# Reshaping a nanobody against a recombinase domain protein

Our target is a resolvase/invertase-type recombinase catalytic domain-containing protein from Gammaproteobacteria.

Target sequence: MKYGYARETGDHDLALQLSELEADGCQSVITENQKGFRELNGLMTRLDKGDSLVVWRIDKLADSLTELNGRVEELQKVGVNLCSVLEKFDSSKDSGITKAIISQLAELEK

Starting nanobody, numbered sequentially along its chain: QVQLQESGGGLVQAGGSLRLSCAASGTTSPPLFSGWYRQAPGKERELVAGILANGTPYYADSVKSRFTISRDNAKNTVYLQMNSLKPEDTAVYYCAAFKYRSWFNVYWGQGTQVTVSS

Co-folded model of the target and the binder:
């Protein structure tokens, strides 16, 4: 299954996110409208090996690079592919480079 | 602003070699990631090779041992040496650089055509 995740962050881009996720072929799109990651956490419990999680822009998954790195590791552990429309990340096709980029960036944040 | 200029593409027979160059301008800081993506007609853009700020290279399985990525920081230029080329390597090759300024900024070159004839 290809799941989209859209998060309102105050950038007034939620409609754009939904449109881009639909155009990318997401079969279901989960929307986060409140502070925190309640909807994302719920979605994470429904993801199975071989599923894809798609975001428009990678920062919709987290509020820090450290937090983002933790989510990327969690997705990899369960065998879920991470994709982003803007950055063109696709962990199913990148030989671990997406994880490496995000891990390196999280180290610089510290 | 940051601009990426690719060069080195062209037509080559199978088994041949090409060297792609990506020169960056409009920036004084090195990118966190520099990479080469390719897109064949009717297919999605895919990562071919990349190099992190710490020098660690990455390669797609389909090109490893045949392609080598390198960087010349003094010239702000990233190179992709492509050896033992196959018709399957035919694509438009795009240079990308990822920088972090409050968040990810992704910069793309215009693309350079690589055609490998049998």
């Amino acid at each position: 299954m290809k799941y989209g995740y859209a998060r309102e962050t105050g950038d007034h881009d939620l409609a754009l996110q939904l449109s881009e996720l639909e155009a990318d072929g997401c079969q279901s799109v989960i929307t986060e409208n409140q502070k925190g990651f309640r909807e994302l956490n719920g979605l994470m419990t429904r993801l199975d090996k071989g599923d894809s999680l798609v975001v428009w822009r990678i920062d919709k998954l987290a509020d820090s690079l450290t937090e983002l790195n933790g989510r990327v590791e969690e997705l990899q552990k369960v065998g879920v592919n991470l994709c982003s429309v803007l950055e063109k990340f696709d962990s199913s096709k990148d030989s671990g480079i997406t994880k490496a980029i995000i891990s390196q960036l999280a180290e610089l944040e510290k | 602003q940051v601009q990426l200029q690719e060069s080195g593409g062209g037509l080559v027979q199978a088994g041949g070699s090409l060297r792609l160059s990506c020169a960056a301008s409009g920036t004084t800081s090195p990118p966190l990631f520099s990479g080469w993506y390719r897109q064949a007609p009717g297919k999605e853009r895919e990562l071919v090779a990349g190099i992190l700020a710490n020098g660690t290279p990455y390669y797609a399985d389909s090109v490893k041992s045949r392609f080598t990525i390198s960087r010349d920081n003094a010239k702000n230029t990233v190179y992709l040496q492509m050896n033992s080329l196959k018709p399957e390597d035919t694509a438009v090759y795009y240079c990308a650089a990822f920088k972090y300024r409050s968040w990810f900024n992704v910069y793309w070159g215009q693309g350079t055509q690589v055609t490998v004839s049998s």

Nothing here comes from the bench: every structure and every change in binding is a computed prediction.

## Round 1: Leu32Lys, Phe33Tyr, Gly50Asn, Phe104Tyr

We begin by making four binder positions more polar. In CDR1, Leu32 rests on target Leu105 and Leu108, and Phe33 on target Ile97 and Ile101. CDR2's Gly50 grazes target Ile97, while CDR3's Phe104 meets target Ile58 and Leu105.

This variant is expected to be a weaker binder, so we keep the starting design. No reliable pose emerges, perhaps because polar groups suit these hydrophobic helices poorly.

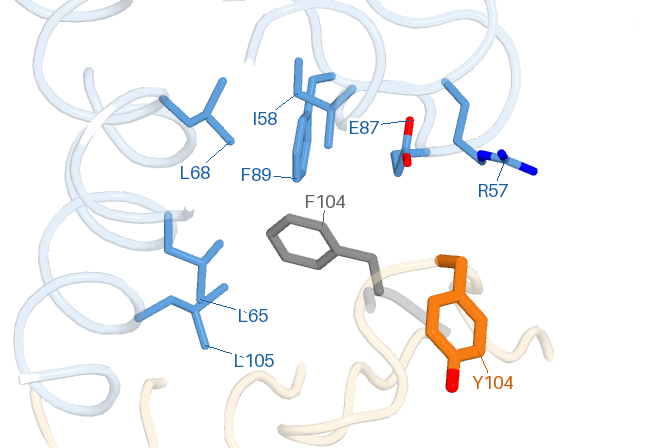
Phe104Tyr near target Ile58 and Leu105, with the old side chain gray, the new one orange and target residues blue. Only one of the repeated predictions is pictured each time, with dashes for its possible hydrogen bonds; the text goes by what most predictions agree on, which may be fewer bonds.

## Round 2: Leu32Gln, Tyr58Leu

Now binder Leu32, against target Leu105 and Leu108, becomes glutamine. CDR2's Tyr58, lying on target Ile97 and Ala100, becomes leucine.

We expect a much stronger binder, and it becomes the running best. The pose shifts: Leu58 keeps both partners and adds target Ile101, while Gln32 only brushes target Leu105. Framework Tyr37 and Leu47 gain target Glu87 and Phe89, respectively. Leucine may fit this aliphatic patch better than a ring, though the mutations share the credit.

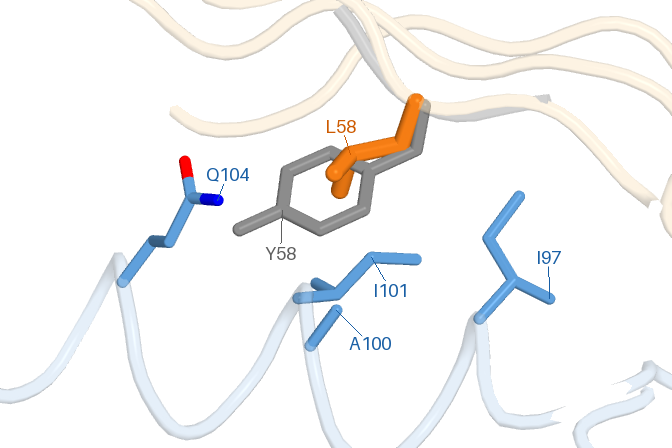
Tyr58Leu beside target Ile97, Ala100 and Ile101.

## Round 3: Leu52Glu, Tyr100Thr

CDR2's Leu52, on target Gln104 and Leu105, takes a negative charge. CDR3's Tyr100, on target Ile58 and Leu105, shrinks to threonine.

The prediction is a much weaker binder, with no dependable pose. Both mutations plausibly strip hydrophobic cover from target Leu105.

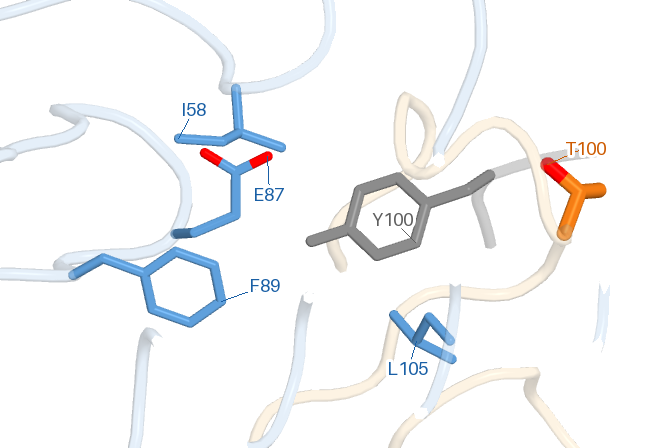
Tyr100Thr near target Ile58 and Leu105.

## Round 4: Phe98Asn, Tyr100Trp

In CDR3, Phe98 loses the ring that touches target Glu87 and Phe89, while Tyr100, against target Ile58 and Leu105, gets a larger one.

This pair is also expected to give a much weaker binder. It cannot be placed confidently, so lost packing and crowding are only guesses.

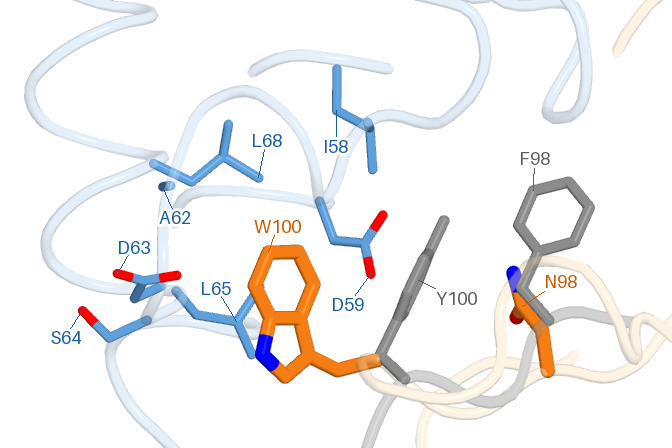
Tyr100Trp and Phe98Asn, shown with target Ile58, Asp59 and Leu65.

## Round 5: Thr56Ser, Leu58Gly, Tyr100Leu, Phe104Leu

Four binder side chains get smaller. Thr56 skims target Gln104, and Leu58 covers target Ile97, Ala100 and Ile101. Tyr100 meets target Ile58 and Leu105, and Phe104 now lies against target Arg57, Asp59 and Glu87.

A much weaker binder is predicted, without a settled pose. Removing the Leu58 side chain is one suspect, but we cannot separate the four.

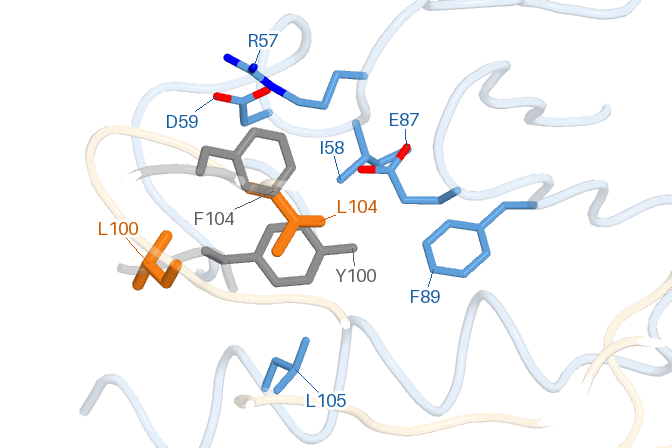
Phe104Leu and Tyr100Leu near target Arg57, Ile58 and Leu105.

## Round 6: Leu52Gln, Phe104Ile, Val106Ile

Binder Leu52, on target Gln104 and Leu105, becomes glutamine. Isoleucine replaces both Phe104, on target Arg57, Asp59 and Glu87, and its CDR3 neighbor Val106, on target Leu86 and Glu87.

Again we expect a much weaker binder, and the placement is uncertain. A branched chain may be a poor substitute for the flat ring of Phe104.

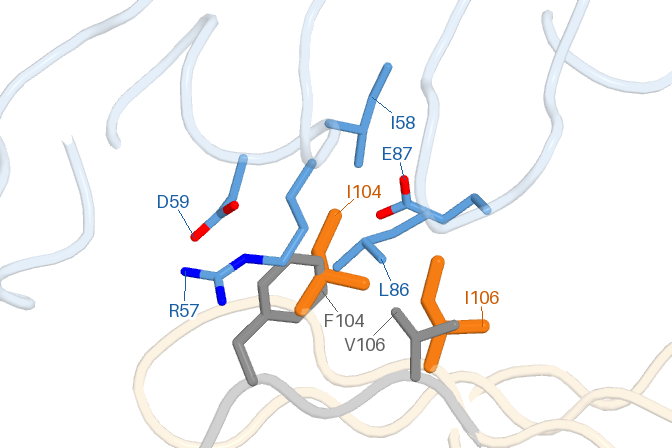
Phe104Ile and Val106Ile near target Arg57, Leu86 and Glu87.

## Round 7: Ala53Ile, Thr56Ile, Phe98Leu

In CDR2, isoleucine replaces Ala53, which has no steady contact, and Thr56, which skims target Gln104. Binder Phe98, on target Glu87 and Phe89, becomes leucine.

The result is expected to be a stronger binder, and all three carry forward. The new side chains touch only lightly, Ile53 reaching target Leu108. Binder Asp61 and Phe104 gain backbone hydrogen bonds to target Ser95 and Asp59, respectively. Phe104 also picks up target Leu65, while Tyr100 leaves target Ile58 and Leu105. The benefit may come from this resettling.

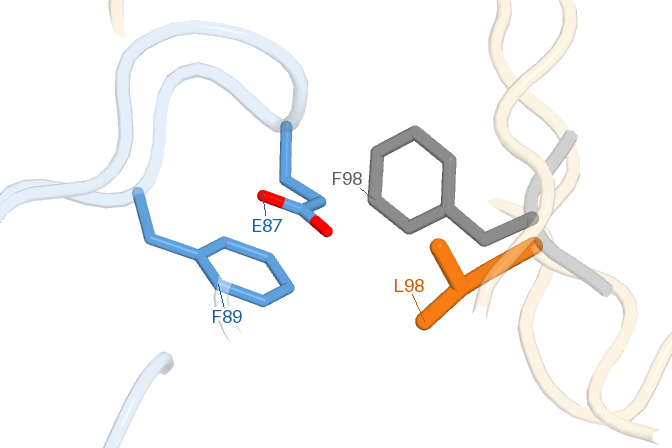
Phe98Leu beside target Glu87 and Phe89.

## Round 8: Leu52Val, Val106Thr

Binder Leu52, against target Gln104 and Leu105, loses a carbon. Val106, against target Leu86 and Glu87, trades a methyl for a hydroxyl.

We get a predicted stronger binder and a new running best. Val52 keeps target Gln104, while Thr106 touches its partners only faintly. Binder Phe104 loses its backbone hydrogen bond, but binder Asn54 now hydrogen-bonds to target Gln104, and Ile56 packs there too. Perhaps valine lets CDR2 sit closer.

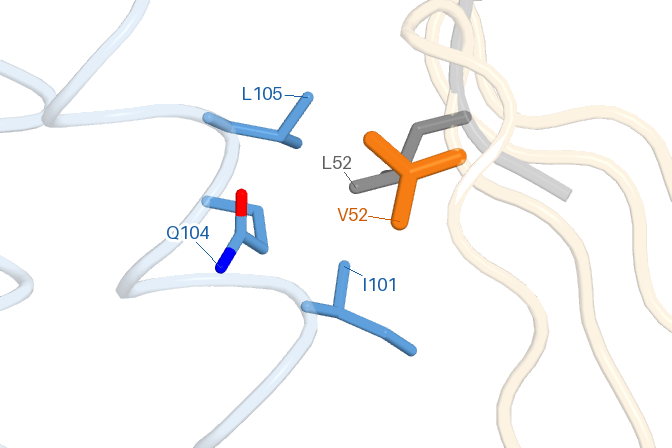
Leu52Val beside target Ile101, Gln104 and Leu105.

## Round 9: Val52Tyr, Tyr59Phe, Trp103Tyr

Tyrosine replaces binder Val52, on target Gln104, and CDR3's Trp103, on target Arg57. CDR2's Tyr59, grazing target Ser95 and Ile97, loses its hydroxyl.

This one is expected to be a much weaker binder. Tyr52 hydrogen-bonds to the target backbone at Ala100 and Ile101, yet binder Asn54 and Ile56 lose their hold on target Gln104, and Leu47 leaves target Phe89. The bulky ring may win contacts at its neighbors' expense.

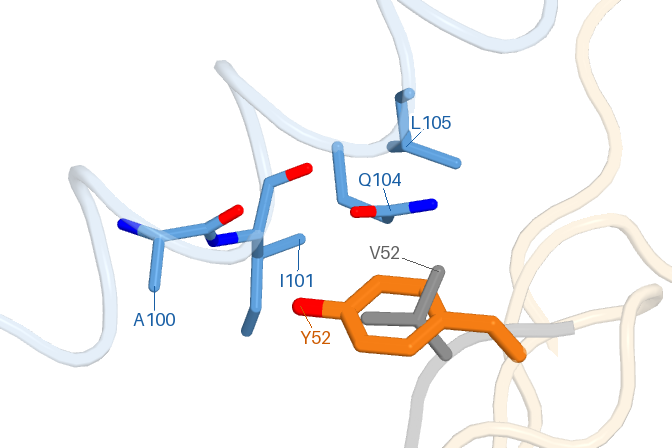
Val52Tyr beside target Ala100, Ile101 and Gln104.

## Round 10: Ile56Leu, Tyr59Gly, Tyr100Phe, Phe104Trp

These mutations span two binder loops. Ile56 rests on target Gln104, Tyr59 grazes target Ser95 and Ile97, and Tyr100 meets target Leu65. Phe104 nestles among target Ile58, Asp59, Leu65, Leu68 and Leu105.

Predicted binding is about the same, so the running best stays. Trp104 keeps much of that site and hydrogen-bonds to target Glu87, and Phe100 adds target Leu105. Losses, including binder Asn54's hydrogen bond, may offset these gains.

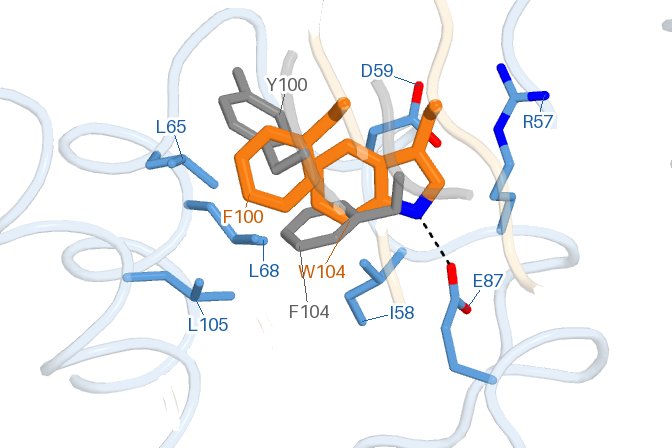
Phe104Trp and Tyr100Phe among target Ile58, Leu65, Glu87 and Leu105.

## Round 11: Phe33Leu, Tyr59Glu

Binder Phe33, on target Ile101, becomes leucine. Tyr59, at the edge of target Ser95 and Ile97, becomes glutamate.

We expect a comparable binder, and neither mutation is kept. Leu33 holds target Ile101 and adds target Phe89, suggesting that a ring is optional here. Glu59 merely brushes target Ile97.

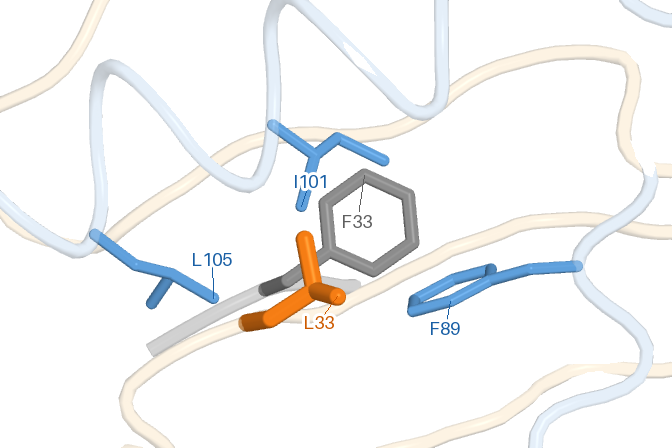
Phe33Leu near target Phe89 and Ile101.

## Round 12: Tyr59Arg, Tyr100Gly, Phe104Met

The binder's lightly engaged Tyr59 becomes arginine, and Tyr100 gives up the side chain touching target Leu65. Methionine replaces Phe104 in the site around target Ile58 and Leu65.

Here the expectation is a much weaker binder. Gly100 makes no lasting contact, and Met104 only grazes target Ile58. Uncovering this hydrophobic patch is the likely cost.

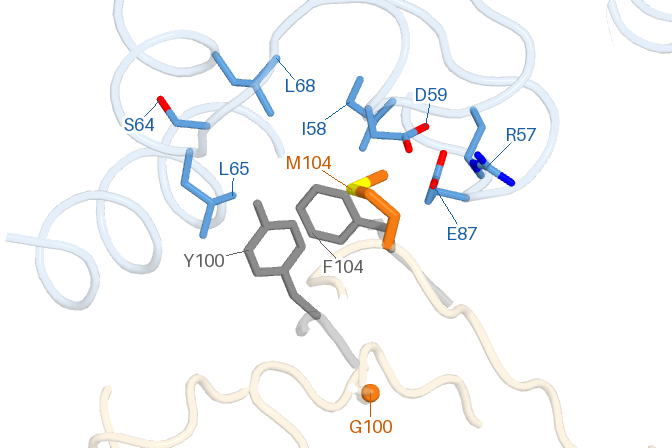
Phe104Met and Tyr100Gly near target Ile58, Leu65 and Leu68.

## Round 13: Val52Glu, Trp103Gln, Thr106Leu

Binder Val52, on target Gln104, and Trp103, on target Arg57, turn polar. Thr106, skimming target Leu86 and Glu87, turns hydrophobic.

The variant is expected to be a much weaker binder and finds no convincing pose. Glutamate at binder position 52 again accompanies a large loss, possibly because a charge is costly to bury there.

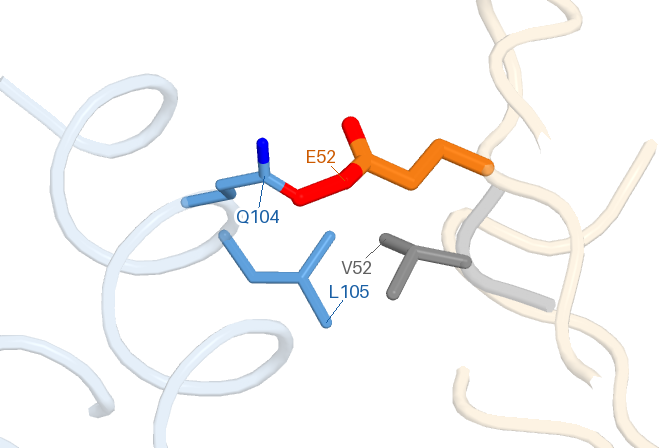
Val52Glu near target Gln104 and Leu105.

## Round 14: Leu58Val, Tyr100Arg

Binder Leu58, over target Ile97, Ala100 and Ile101, shortens to valine. Tyr100, on target Leu65, becomes arginine.

Together they give a predicted much weaker binder. Val58 retains the same partners, but Arg100 finds no steady one. Its charge probably suits this hydrophobic surface poorly, although valine may contribute.

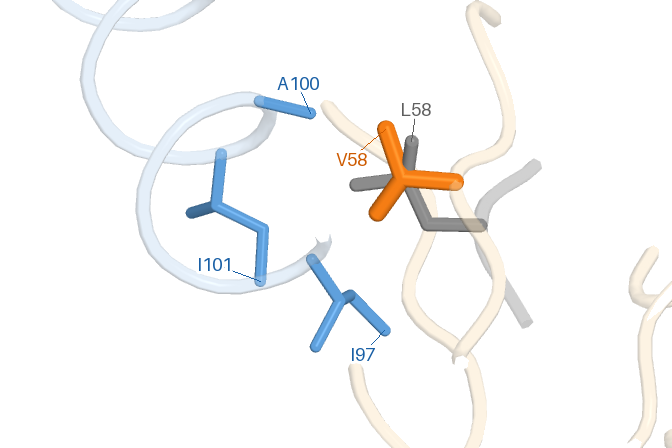
Leu58Val beside target Ile97, Ala100 and Ile101.

## Round 15: Phe33Arg, Tyr59Ile

Arginine replaces binder Phe33, on target Ile101, and isoleucine replaces Tyr59, near target Ser95 and Ile97.

We expect a much weaker binder, with no trustworthy pose. Since position 59 accepts glycine or glutamate in earlier combinations, a charge against target Ile101 seems the likelier problem.

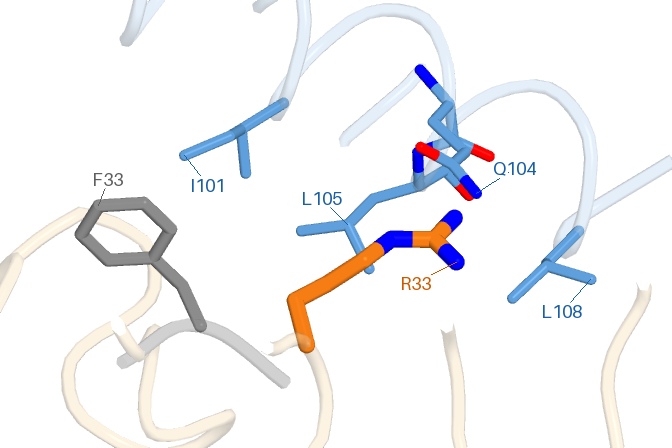
Phe33Arg near target Ile101 and Leu105.

## Round 16: Phe33Tyr, Leu58Val

Binder Phe33, on target Ile101, gains a hydroxyl. Leu58, covering target Ile97, Ala100 and Ile101, becomes valine.

A weaker binder is expected. Tyr33 adds target Phe89, but Val58 misses target Ala100, and binder Asn54 loses its hydrogen bond. Either the shorter reach or the added polarity could be responsible.

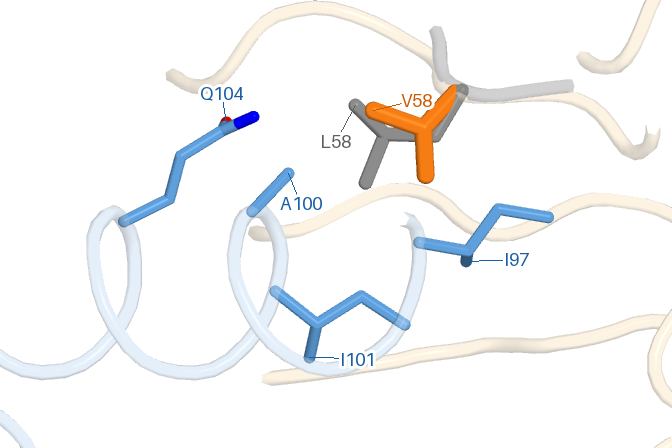
Leu58Val with target Ile97, Ala100, Ile101 and Gln104.

## Round 17: Thr28Ile, Tyr100Leu, Arg101Ser, Trp103Pro

Binder Tyr100, on target Leu65, becomes leucine, and Trp103, on target Arg57, becomes proline. The other mutated residues, CDR1's Thr28 and CDR3's Arg101, have no steady contact.

This design is expected to be a stronger binder, and all four are kept. Of the new residues, only Leu100 engages, packing against target Leu105. Binder Val52 gains that partner too, Leu98 settles onto target Glu87, and Phe104 trades target Leu65 for Arg57. Proline may help shape CDR3, but no mutation is tested alone.

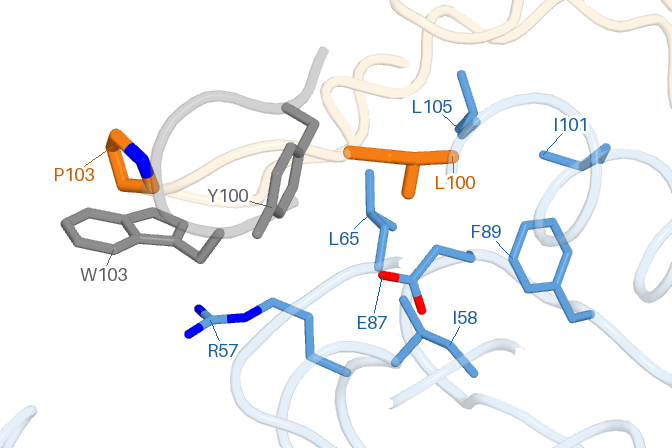
Tyr100Leu and Trp103Pro near target Arg57, Leu65 and Leu105.

## What this target wants from a binder

Round 17 gives the overall best, expected to be a much stronger binder than the start, with a confidently modelled interface. It carries the mutations of rounds 2, 7, 8 and 17.

Final sequence: QVQLQESGGGLVQAGGSLRLSCAASGTISPPQFSGWYRQAPGKERELVAGIVINGIPLYADSVKSRFTISRDNAKNTVYLQMNSLKPEDTAVYYCAALKLSSPFNTYWGQGTQVTVSS

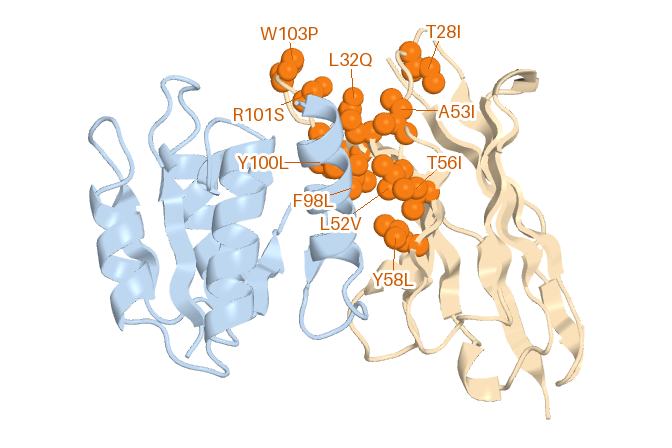
The final complex, with the target pale blue, the binder pale orange and side chains that differ from the start as orange spheres.

Mutations always come in groups here, so these preferences are inferences. The predictions favor hydrophobic cover for the target helix from Ile97 to Leu108: leucine at binder position 58, phenylalanine or leucine at 33, and a compact valine at 52, beside Asn54's hydrogen bond to target Gln104.

In CDR3, they favor phenylalanine or tryptophan at 104, against target Arg57, Ile58 and Asp59, along with leucine at 98 and leucine, phenylalanine or tyrosine at 100. The framework completes the interface: Leu47 covers target Phe89 and Ile97, Tyr37, Arg45 and Trp108 meet target Lys88, and Glu44 forms a salt bridge with target Lys93.

The predictions disfavor charge at binder positions 33, 52 and 100, tyrosine at 33 or 52, anything shorter than leucine at 58, and losing the aromatic ring at 104.